Design review of a minibinder against the BRD9 bromodomain

The target was the bromodomain of human bromodomain-containing protein 9 (BRD9), a module that recognizes acetylated lysine.

Target sequence: NESTPIQQLLEHFLRQLQRKDPHGFFAFPVTDAIAPGYSMIIKHPMDFGTMKDKIVANEYKSVTEFKADFKLMCDNAMTYNRPDTVYYKLAKKILHAGFKMMSKQ

Starting binder, 94 residues in three helices: GSMTLEEIREFIREARKRVEEAERLYERRAVSNEELERRLEEFLEEVKAVRREHKARAEAKYSPERVELINQLAEVIWAASQLLEEARERIARQ

In silico complex, binder last:
Amino acid sequence: NESTPIQQLLEHFLRQLQRKDPHGFFAFPVTDAIAPGYSMIIKHPMDFGTMKDKIVANEYKSVTEFKADFKLMCDNAMTYNRPDTVYYKLAKKILHAGFKMMSKQ
Amino acid sequence: GSMTLEEIREFIREARKRVEEAERLYERRAVSNEELERRLEEFLEEVKAVRREHKARAEAKYSPERVELINQLAEVIWAASQLLEEARERIARQ
Repeated sequence: NESTPIQQLLEHFLRQLQRKDPHGFFAFPVTDAIAPGYSMIIKHPMDFGTMKDKIVANEYKSVTEFKADFKLMCDNAMTYNRPDTVYYKLAKKILHAGFKMMSKQ
Repeated sequence: GSMTLEEIREFIREARKRVEEAERLYERRAVSNEELERRLEEFLEEVKAVRREHKARAEAKYSPERVELINQLAEVIWAASQLLEEARERIARQ
């Protein structure tokens, strides 16, 4: 019933990553209702909420798998959105900063 | 909050002016960094609440006009957030 050491580490990483998105642009799944054509362009969606659910469900076997989901989320944003949008700019910023943070901890 | 599309357009116009004024206050050091931080935090909460409401309404019924306004609100949030970060960096150096 208590969380495992990997779950504790990943929850810590997730909290730190979400602090880089303080206004929640990546907090929940993107829907076609707010992003026209999203599901046709992005085949493997990801968001911080889904990552949290996966930690709770003990679905990550390694930090590498967690980092892959974080990168997927950011890559999706930079694929769907034009470079001059807030969504692209933030994704680019937090991808770099997030990997740097996780490599030092 | 049940803002019409025209009301949200007016809200955005006013919000952009408030960001421009905050930028001038920051550049001129016309108010303390702590006061600017407080004003920006309050402003950001207000804009985020409006954006959150309109995202919920877009989920209920697709509207390309509403999606455009949601994205404009995101741009306002981004601009204010960048300025807030600048103000906080100034506070840290005091």

The site on the target comprised a loop region, including His23, Phe25, Thr31, Ala33, Ile34 and Pro36, and a helical stretch bearing Val86, Tyr87, Lys89, Leu90 and Lys93. The binder faced it with helices 2 and 3. All structures and binding effects described here were computed, not measured. Each candidate added a set of swaps to the template, meaning the best binder so far, and was compared with it.

The first candidate combined T4S in a loop, A49R and K55Y in helix 2, and V67I in helix 3. Val67 had rested against target Ile34 and Lys55 had grazed it, while the other two had no lasting contact. This variant was predicted to leave the binder far less able to bind. It could not be placed reliably on the target, so no contacts explained the loss.

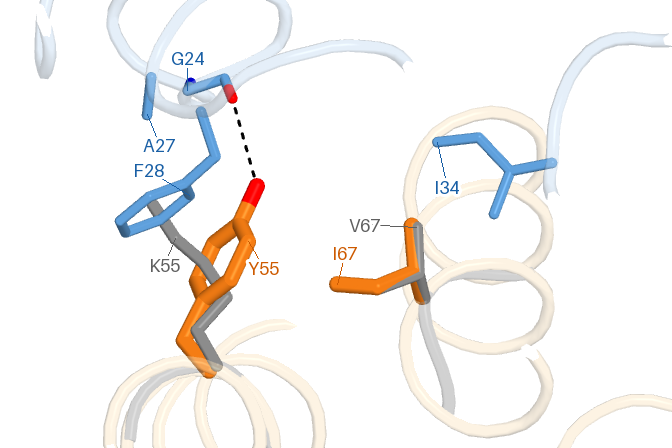
K55Y and V67I near target Phe28 and Ile34, with the old binder laid onto the new pose; old side chains are gray, new ones orange and target residues blue. In every panel, a dashed line is a polar contact in that particular model; a bond that most other predictions lack is treated as absent in the text.

K55Y was next joined by V67S and S81D in helix 3, where Ser81 had hydrogen-bonded to target His23. The swaps reduced predicted affinity, and the binding geometry was uncertain. A small polar serine may have been a poor partner for the hydrocarbon side chain of target Ile34, though that swap was not isolated.

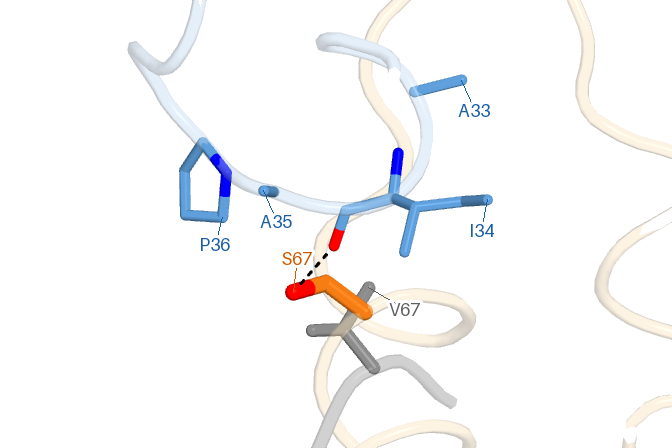
V67S beside target Ala33, Ile34, Ala35 and Pro36.

Another candidate carried R52K, V67L and I77L. Arg52 in helix 2 had no regular partner, Val67 met target Ile34, and Ile77 in helix 3 lay against target His23 and Phe25. The model classed the variant as roughly affinity-preserving, and the template stayed. Leu67 extended to target Pro36, Leu77 kept both partners, and Lys55 settled against Ile34. Lost packing by binder Lys48 and Ser81 at His23, and by Tyr62 at Pro36, may have offset those gains.

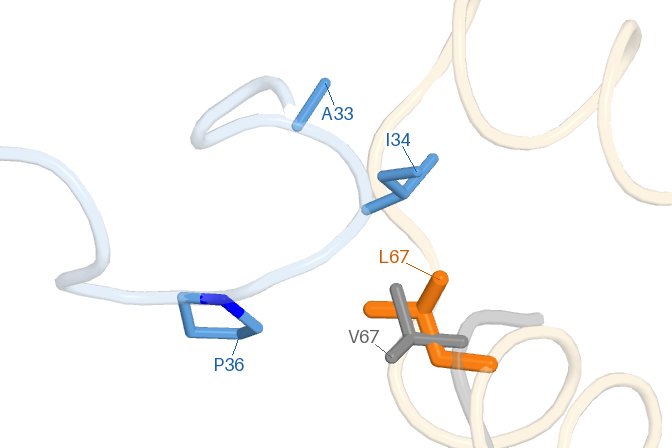
V67L beside target Ala33, Ile34 and Pro36.

A22L and R24A in helix 1, R29G in a loop and E68R in helix 3 all replaced residues without steady target contact. Given these swaps, the model expected greatly diminished binding and found no dependable pose. An indirect effect on the binder's fold or surface charge was one possible cause.

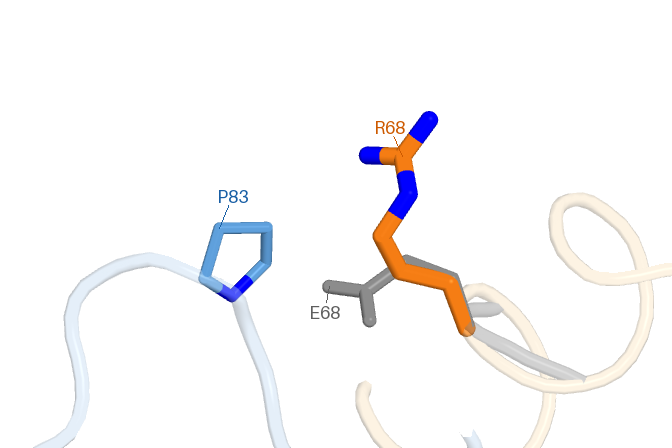
E68R near target Pro83, with the old binder laid onto the new pose.

V67L and I77L returned with K48R and A58Q in helix 2. Lys48 had hydrogen-bonded to target His23, and Ala58 had only brushed target Ala33 and Ile34. With these swaps, the binder was predicted to bind slightly more avidly, and it became the template. Arg48 kept the His23 bond, Leu67 again reached target Pro36, and Gln58 lay against Ala33 and Ile34 while hydrogen-bonding to the Ala33 backbone. A long amide suits exposed loop backbone, and the leucine pair had been neutral alongside R52K, so Gln58 plausibly helped, although Arg48 could have too.

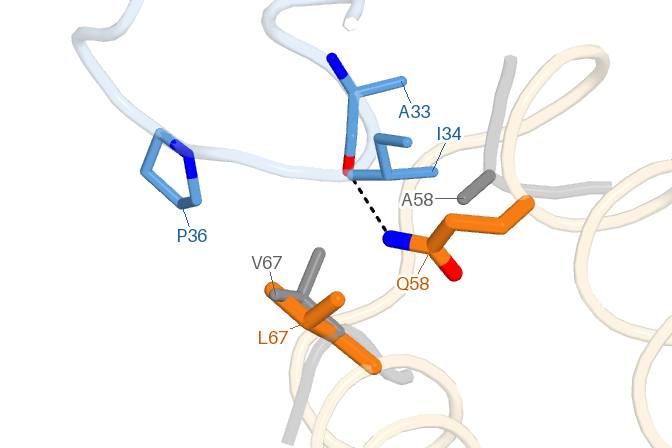
V67L and A58Q beside target Ala33, Ile34 and Pro36.

This template received E59L in helix 2 and I70M, A74F and Q82Y in helix 3. Glu59 had hydrogen-bonded to target Thr31, Ala74 had nestled against target Phe25 and Tyr87, Gln82 had skimmed target Lys93, and Ile70 had no lasting contact. The model suggested that the set severely hindered recognition, leaving no credible pose. Leucine cannot make the Thr31 bond, and phenylalanine might have crowded the target's rings, but neither cause was established.

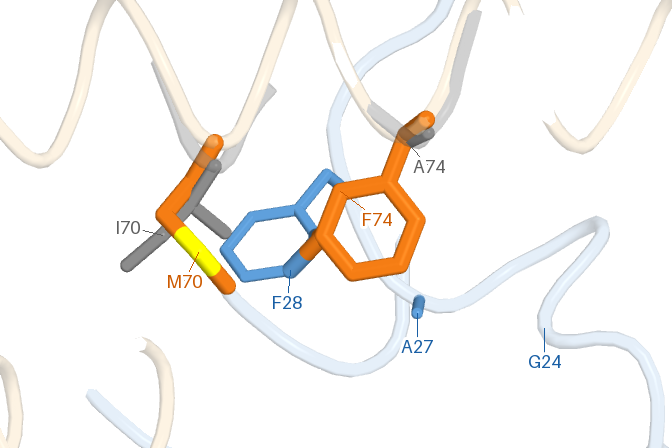
A74F and I70M near target Gly24, Ala27 and Phe28, with the old binder laid onto the new pose.

The loop swaps S2P and N33L, both at noncontacting positions, accompanied K55M, where lysine had leaned on target Ile34. In the prediction, this variant probably left the binder less able to bind. The pose shifted and Met55 met target Phe28 instead, though which swap drove the shift was unclear.

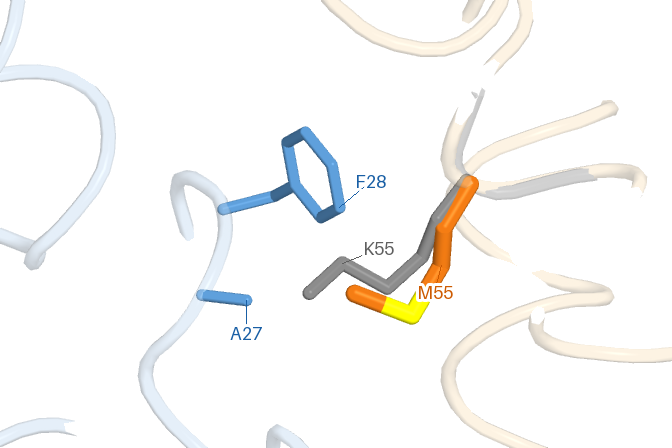
K55M near target Ala27 and Phe28, with the old binder laid onto the new pose.

K55M was then paired with L44F in helix 2, where Leu44 had sat against target His23. The pair sharply reduced predicted affinity, and no reliable complex emerged. The bulkier ring may have been hard to accommodate in this template.

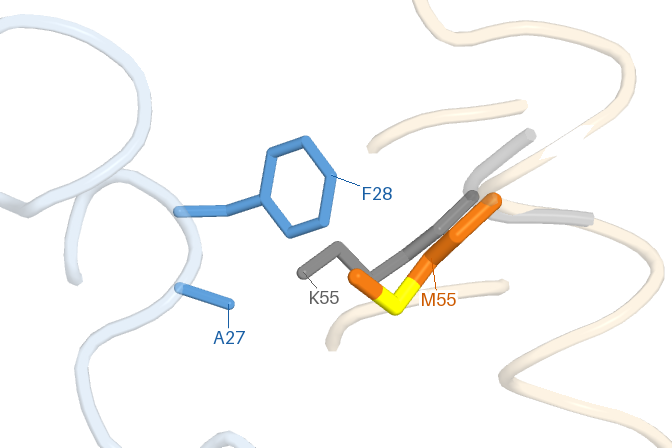
K55M and target Ala27 and Phe28, with the old binder overlaid on the new pose.

L44F also came with Q58N and L77I. Gln58 had bonded to the target Ala33 backbone, and Leu77 had touched target His23 and Phe25. The model rated the variant strongly affinity-lowering and could not settle its position. The shorter asparagine might have failed to reach the backbone, but this was conjecture.

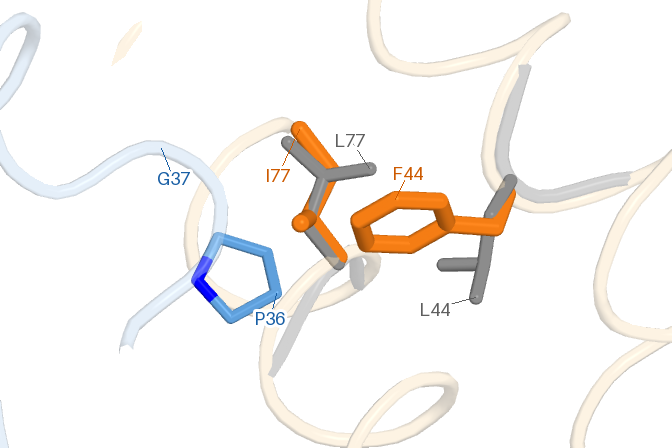
L77I and L44F with target Pro36 and Gly37, the old binder laid onto the new pose.

The following candidate joined S32P, at a loop position without target contact, to K55M, beside target Ile34. Given this pair, the model expected greatly improved binding, and both swaps entered the template. Met55 lay against Ile34, and binder Tyr62 regained target Pro36. Methionine offers isoleucine an uncharged, flexible partner, while proline may have stiffened the turn between helices 1 and 2. Since K55M had also appeared in poorer candidates, any benefit from it seemed to depend on the accompanying swaps.

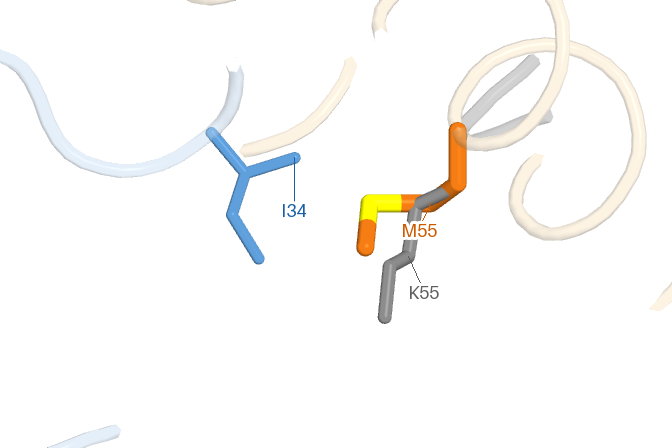
K55M beside target Ile34.

On that template, I8V in helix 1 and H54A in helix 2 were combined with L44F. Only Leu44 had a steady partner, target His23. With these swaps, the binder was expected to bind far less avidly, and there was no trustworthy pose to show why.

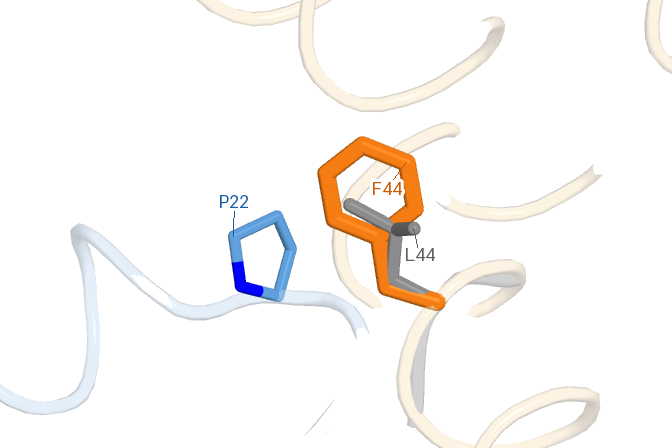
L44F near target Pro22, with the old binder laid onto the new pose.

E14R, which reversed a charge on helix 1 outside the contact surface, was tried with L44F. The model suggested that the pair badly hindered recognition. Placement was again uncertain, and the two effects could not be separated.

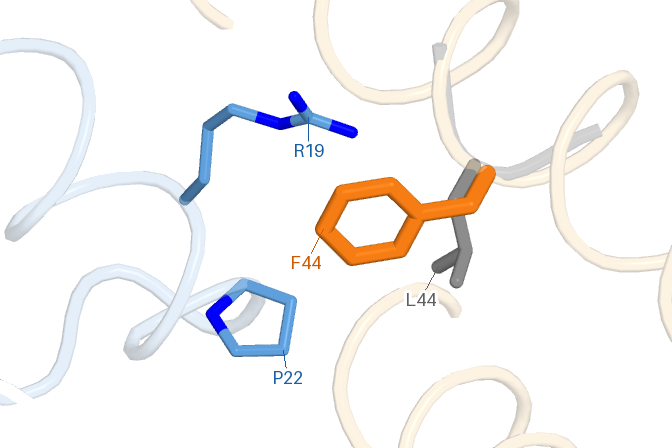
L44F near target Arg19 and Pro22, with the old binder laid onto the new pose.

K17A in helix 1 and F43L in helix 2, both replacing noncontacting residues, were likewise combined with L44F. The variant was computed to be strongly affinity-lowering, with no well-defined complex. Exchanging adjacent leucine and phenylalanine side chains may have disturbed how helix 2 sat.

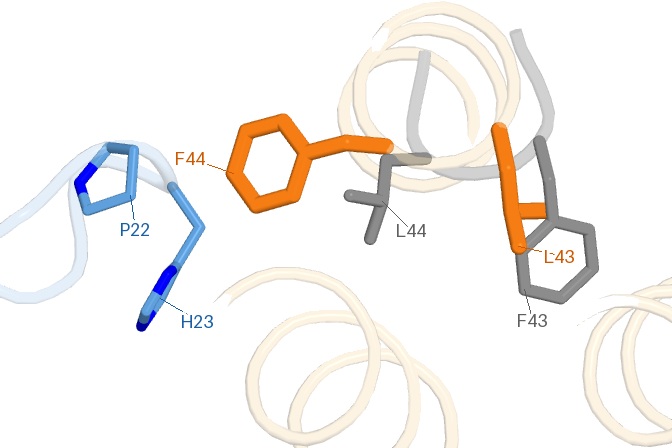
L44F and F43L near target Pro22 and His23.

E85D in helix 3 came with Q94R at the binder's C terminus. Glu85 had formed a salt bridge with target Lys93, while Gln94 had no regular partner. Given these swaps, the model expected much diminished binding and gave no secure pose. Aspartate keeps the charge with less reach, but the added arginine could equally have been responsible.

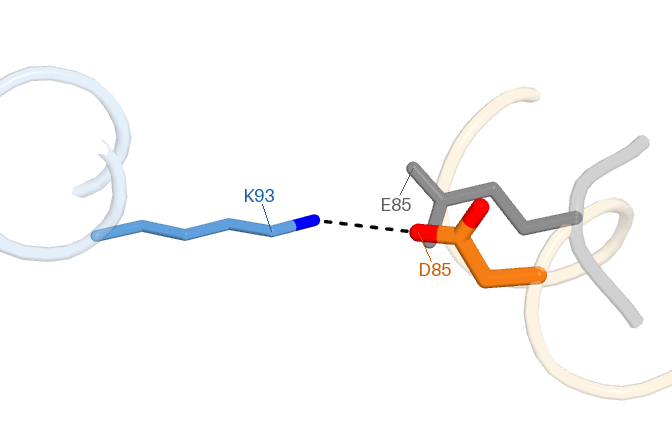
E85D near target Lys93.

L44F was next combined with Q58A, L67V and L77I, which restored starting residues. On the target, Gln58 had engaged Ala33, Leu67 had covered Ile34 and Pro36, and Leu77 had met His23 and Phe25. With this set, the binder was predicted to bind far less avidly. Phe44 and Ile77 kept their predecessors' partners, but Ala58 lost the backbone bond and Val67 fell short of Pro36. Binder Met55 also left Ile34 and Ser81 lost its His23 bond, although Glu75 gained target Thr85. A looser hold on the target's loop was a likely contributor.

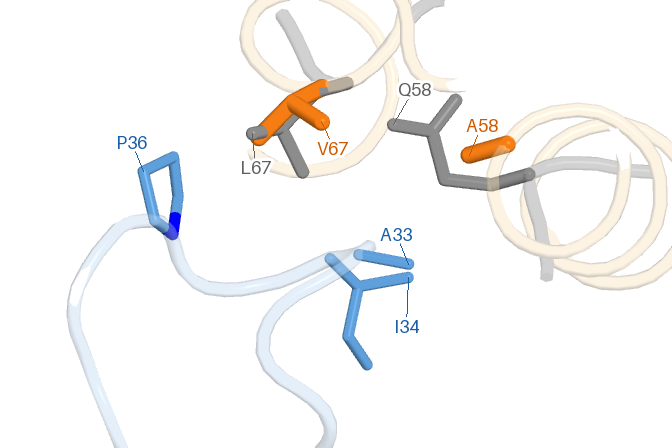
L67V and Q58A beside target Ala33, Ile34 and Pro36.

The loop swaps V31A, K61S and Y62P were tried with E85D. Tyr62 had touched target Ala33 and Pro36, Glu85 had paired with target Lys93, and the others had no steady contact. The model suggested that the set enhanced recognition, and it became the template. Pro62 kept only Ala33, Asp85 scarcely reached Lys93, and binder Gln58 lost its packing against Ala33. These contacts did not explain the gain; a better-shaped turn between helices 2 and 3 was one possibility.

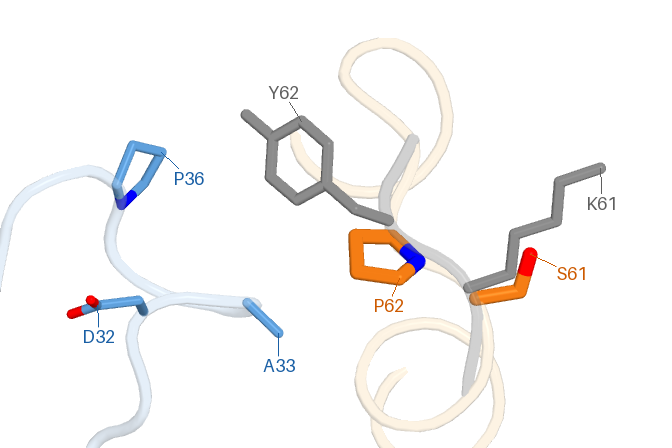
Y62P and K61S near target Asp32, Ala33 and Pro36.

R48K, P62Y, N71D and L77I followed. Arg48 had hydrogen-bonded to target His23, and Asn71 in helix 3 to target Tyr87; Pro62 had touched target Ala33, and Leu77 target His23 and Phe25. This variant was predicted to leave the binder less able to bind. Both bonds survived and packing even increased, including Tyr62 against target Pro36, so the contacts gave no explanation. The new charge at position 71 or the loss of proline might have mattered.

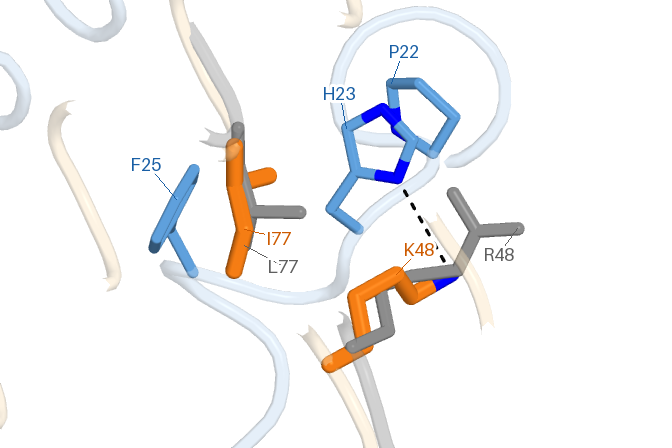
R48K and L77I near target Pro22, His23 and Phe25.

I8V and L44F were combined with E42A in helix 2. Leu44 had rested on target His23, while Ile8 and Glu42 had no lasting contact. The swaps slightly enhanced predicted affinity and were kept. Phe44 touched target Pro22 as well as His23, and binder Arg48 moved its hydrogen bond from His23 to the Pro22 backbone. Binder Ser81 regained packing against His23, while Leu77 left both His23 and Phe25. Aromatic rings often sit well against proline, but every earlier L44F candidate had fared far worse, including one with I8V. The ring's fit therefore seemed to depend on the template or the accompanying swaps.

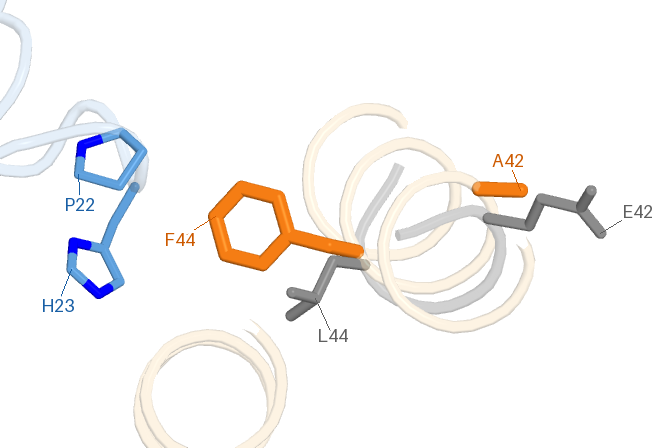
L44F and E42A near target Pro22 and His23.

That candidate was the best overall, predicted to bind far better than the start and with a confidently modelled interface. It carried I8V, V31A, S32P, E42A, L44F, K48R, K55M, A58Q, K61S, Y62P, V67L, I77L and E85D.

Final sequence: GSMTLEEVREFIREARKRVEEAERLYERRAAPNEELERRLEAFFEEVRAVRREHMARQEASPSPERLELINQLAEVLWAASQLLDEARERIARQ

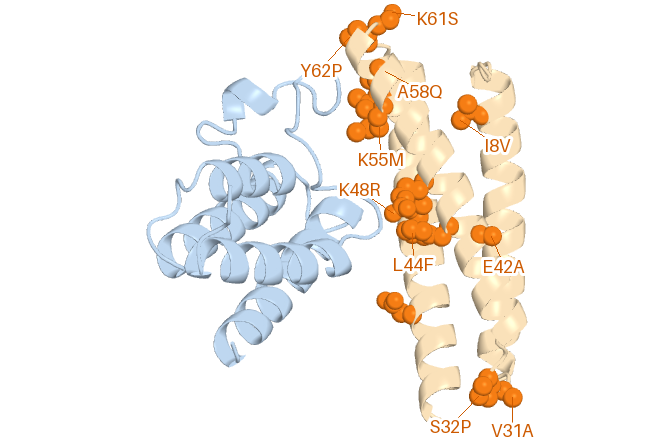
The whole final complex, with the target pale blue, the binder pale orange and side chains that differ from the start as orange spheres.

The predictions favored a binder that surrounded target Ile34 and its neighbors with nonpolar side chains: Met55 at Ile34, Leu67 across Ile34 and Pro36, and Pro62 at Ala33. Long polar side chains complemented them, with Gln58 bonding to the Ala33 backbone and Glu59 to target Thr31. At target Pro22 and His23, the favored design offered a hydrophobic residue at 44, a long hydrogen-bond donor at 48 and a small hydroxyl at 81. Binder Arg51 and Asn71 bonded to target Tyr87, small Ala74 fitted against target Phe25 and Tyr87, and Trp78 covered target Val86, Lys89 and Leu90, although Arg51 and Trp78 were never varied. Prolines at binder positions 32 and 62 accompanied the clearest gains, whereas the Lys93 salt bridge and the contacts of position 77 were absent from the best design.

The predictions disfavored sets that shortened Gln58, put serine at 67, placed aspartate at 71 or 81, or enlarged Ala74 while removing Glu59, and they accepted Phe44 in only one background. Because no swap was made alone, these preferences applied to combinations, and additional contacts did not by themselves mean better predicted binding.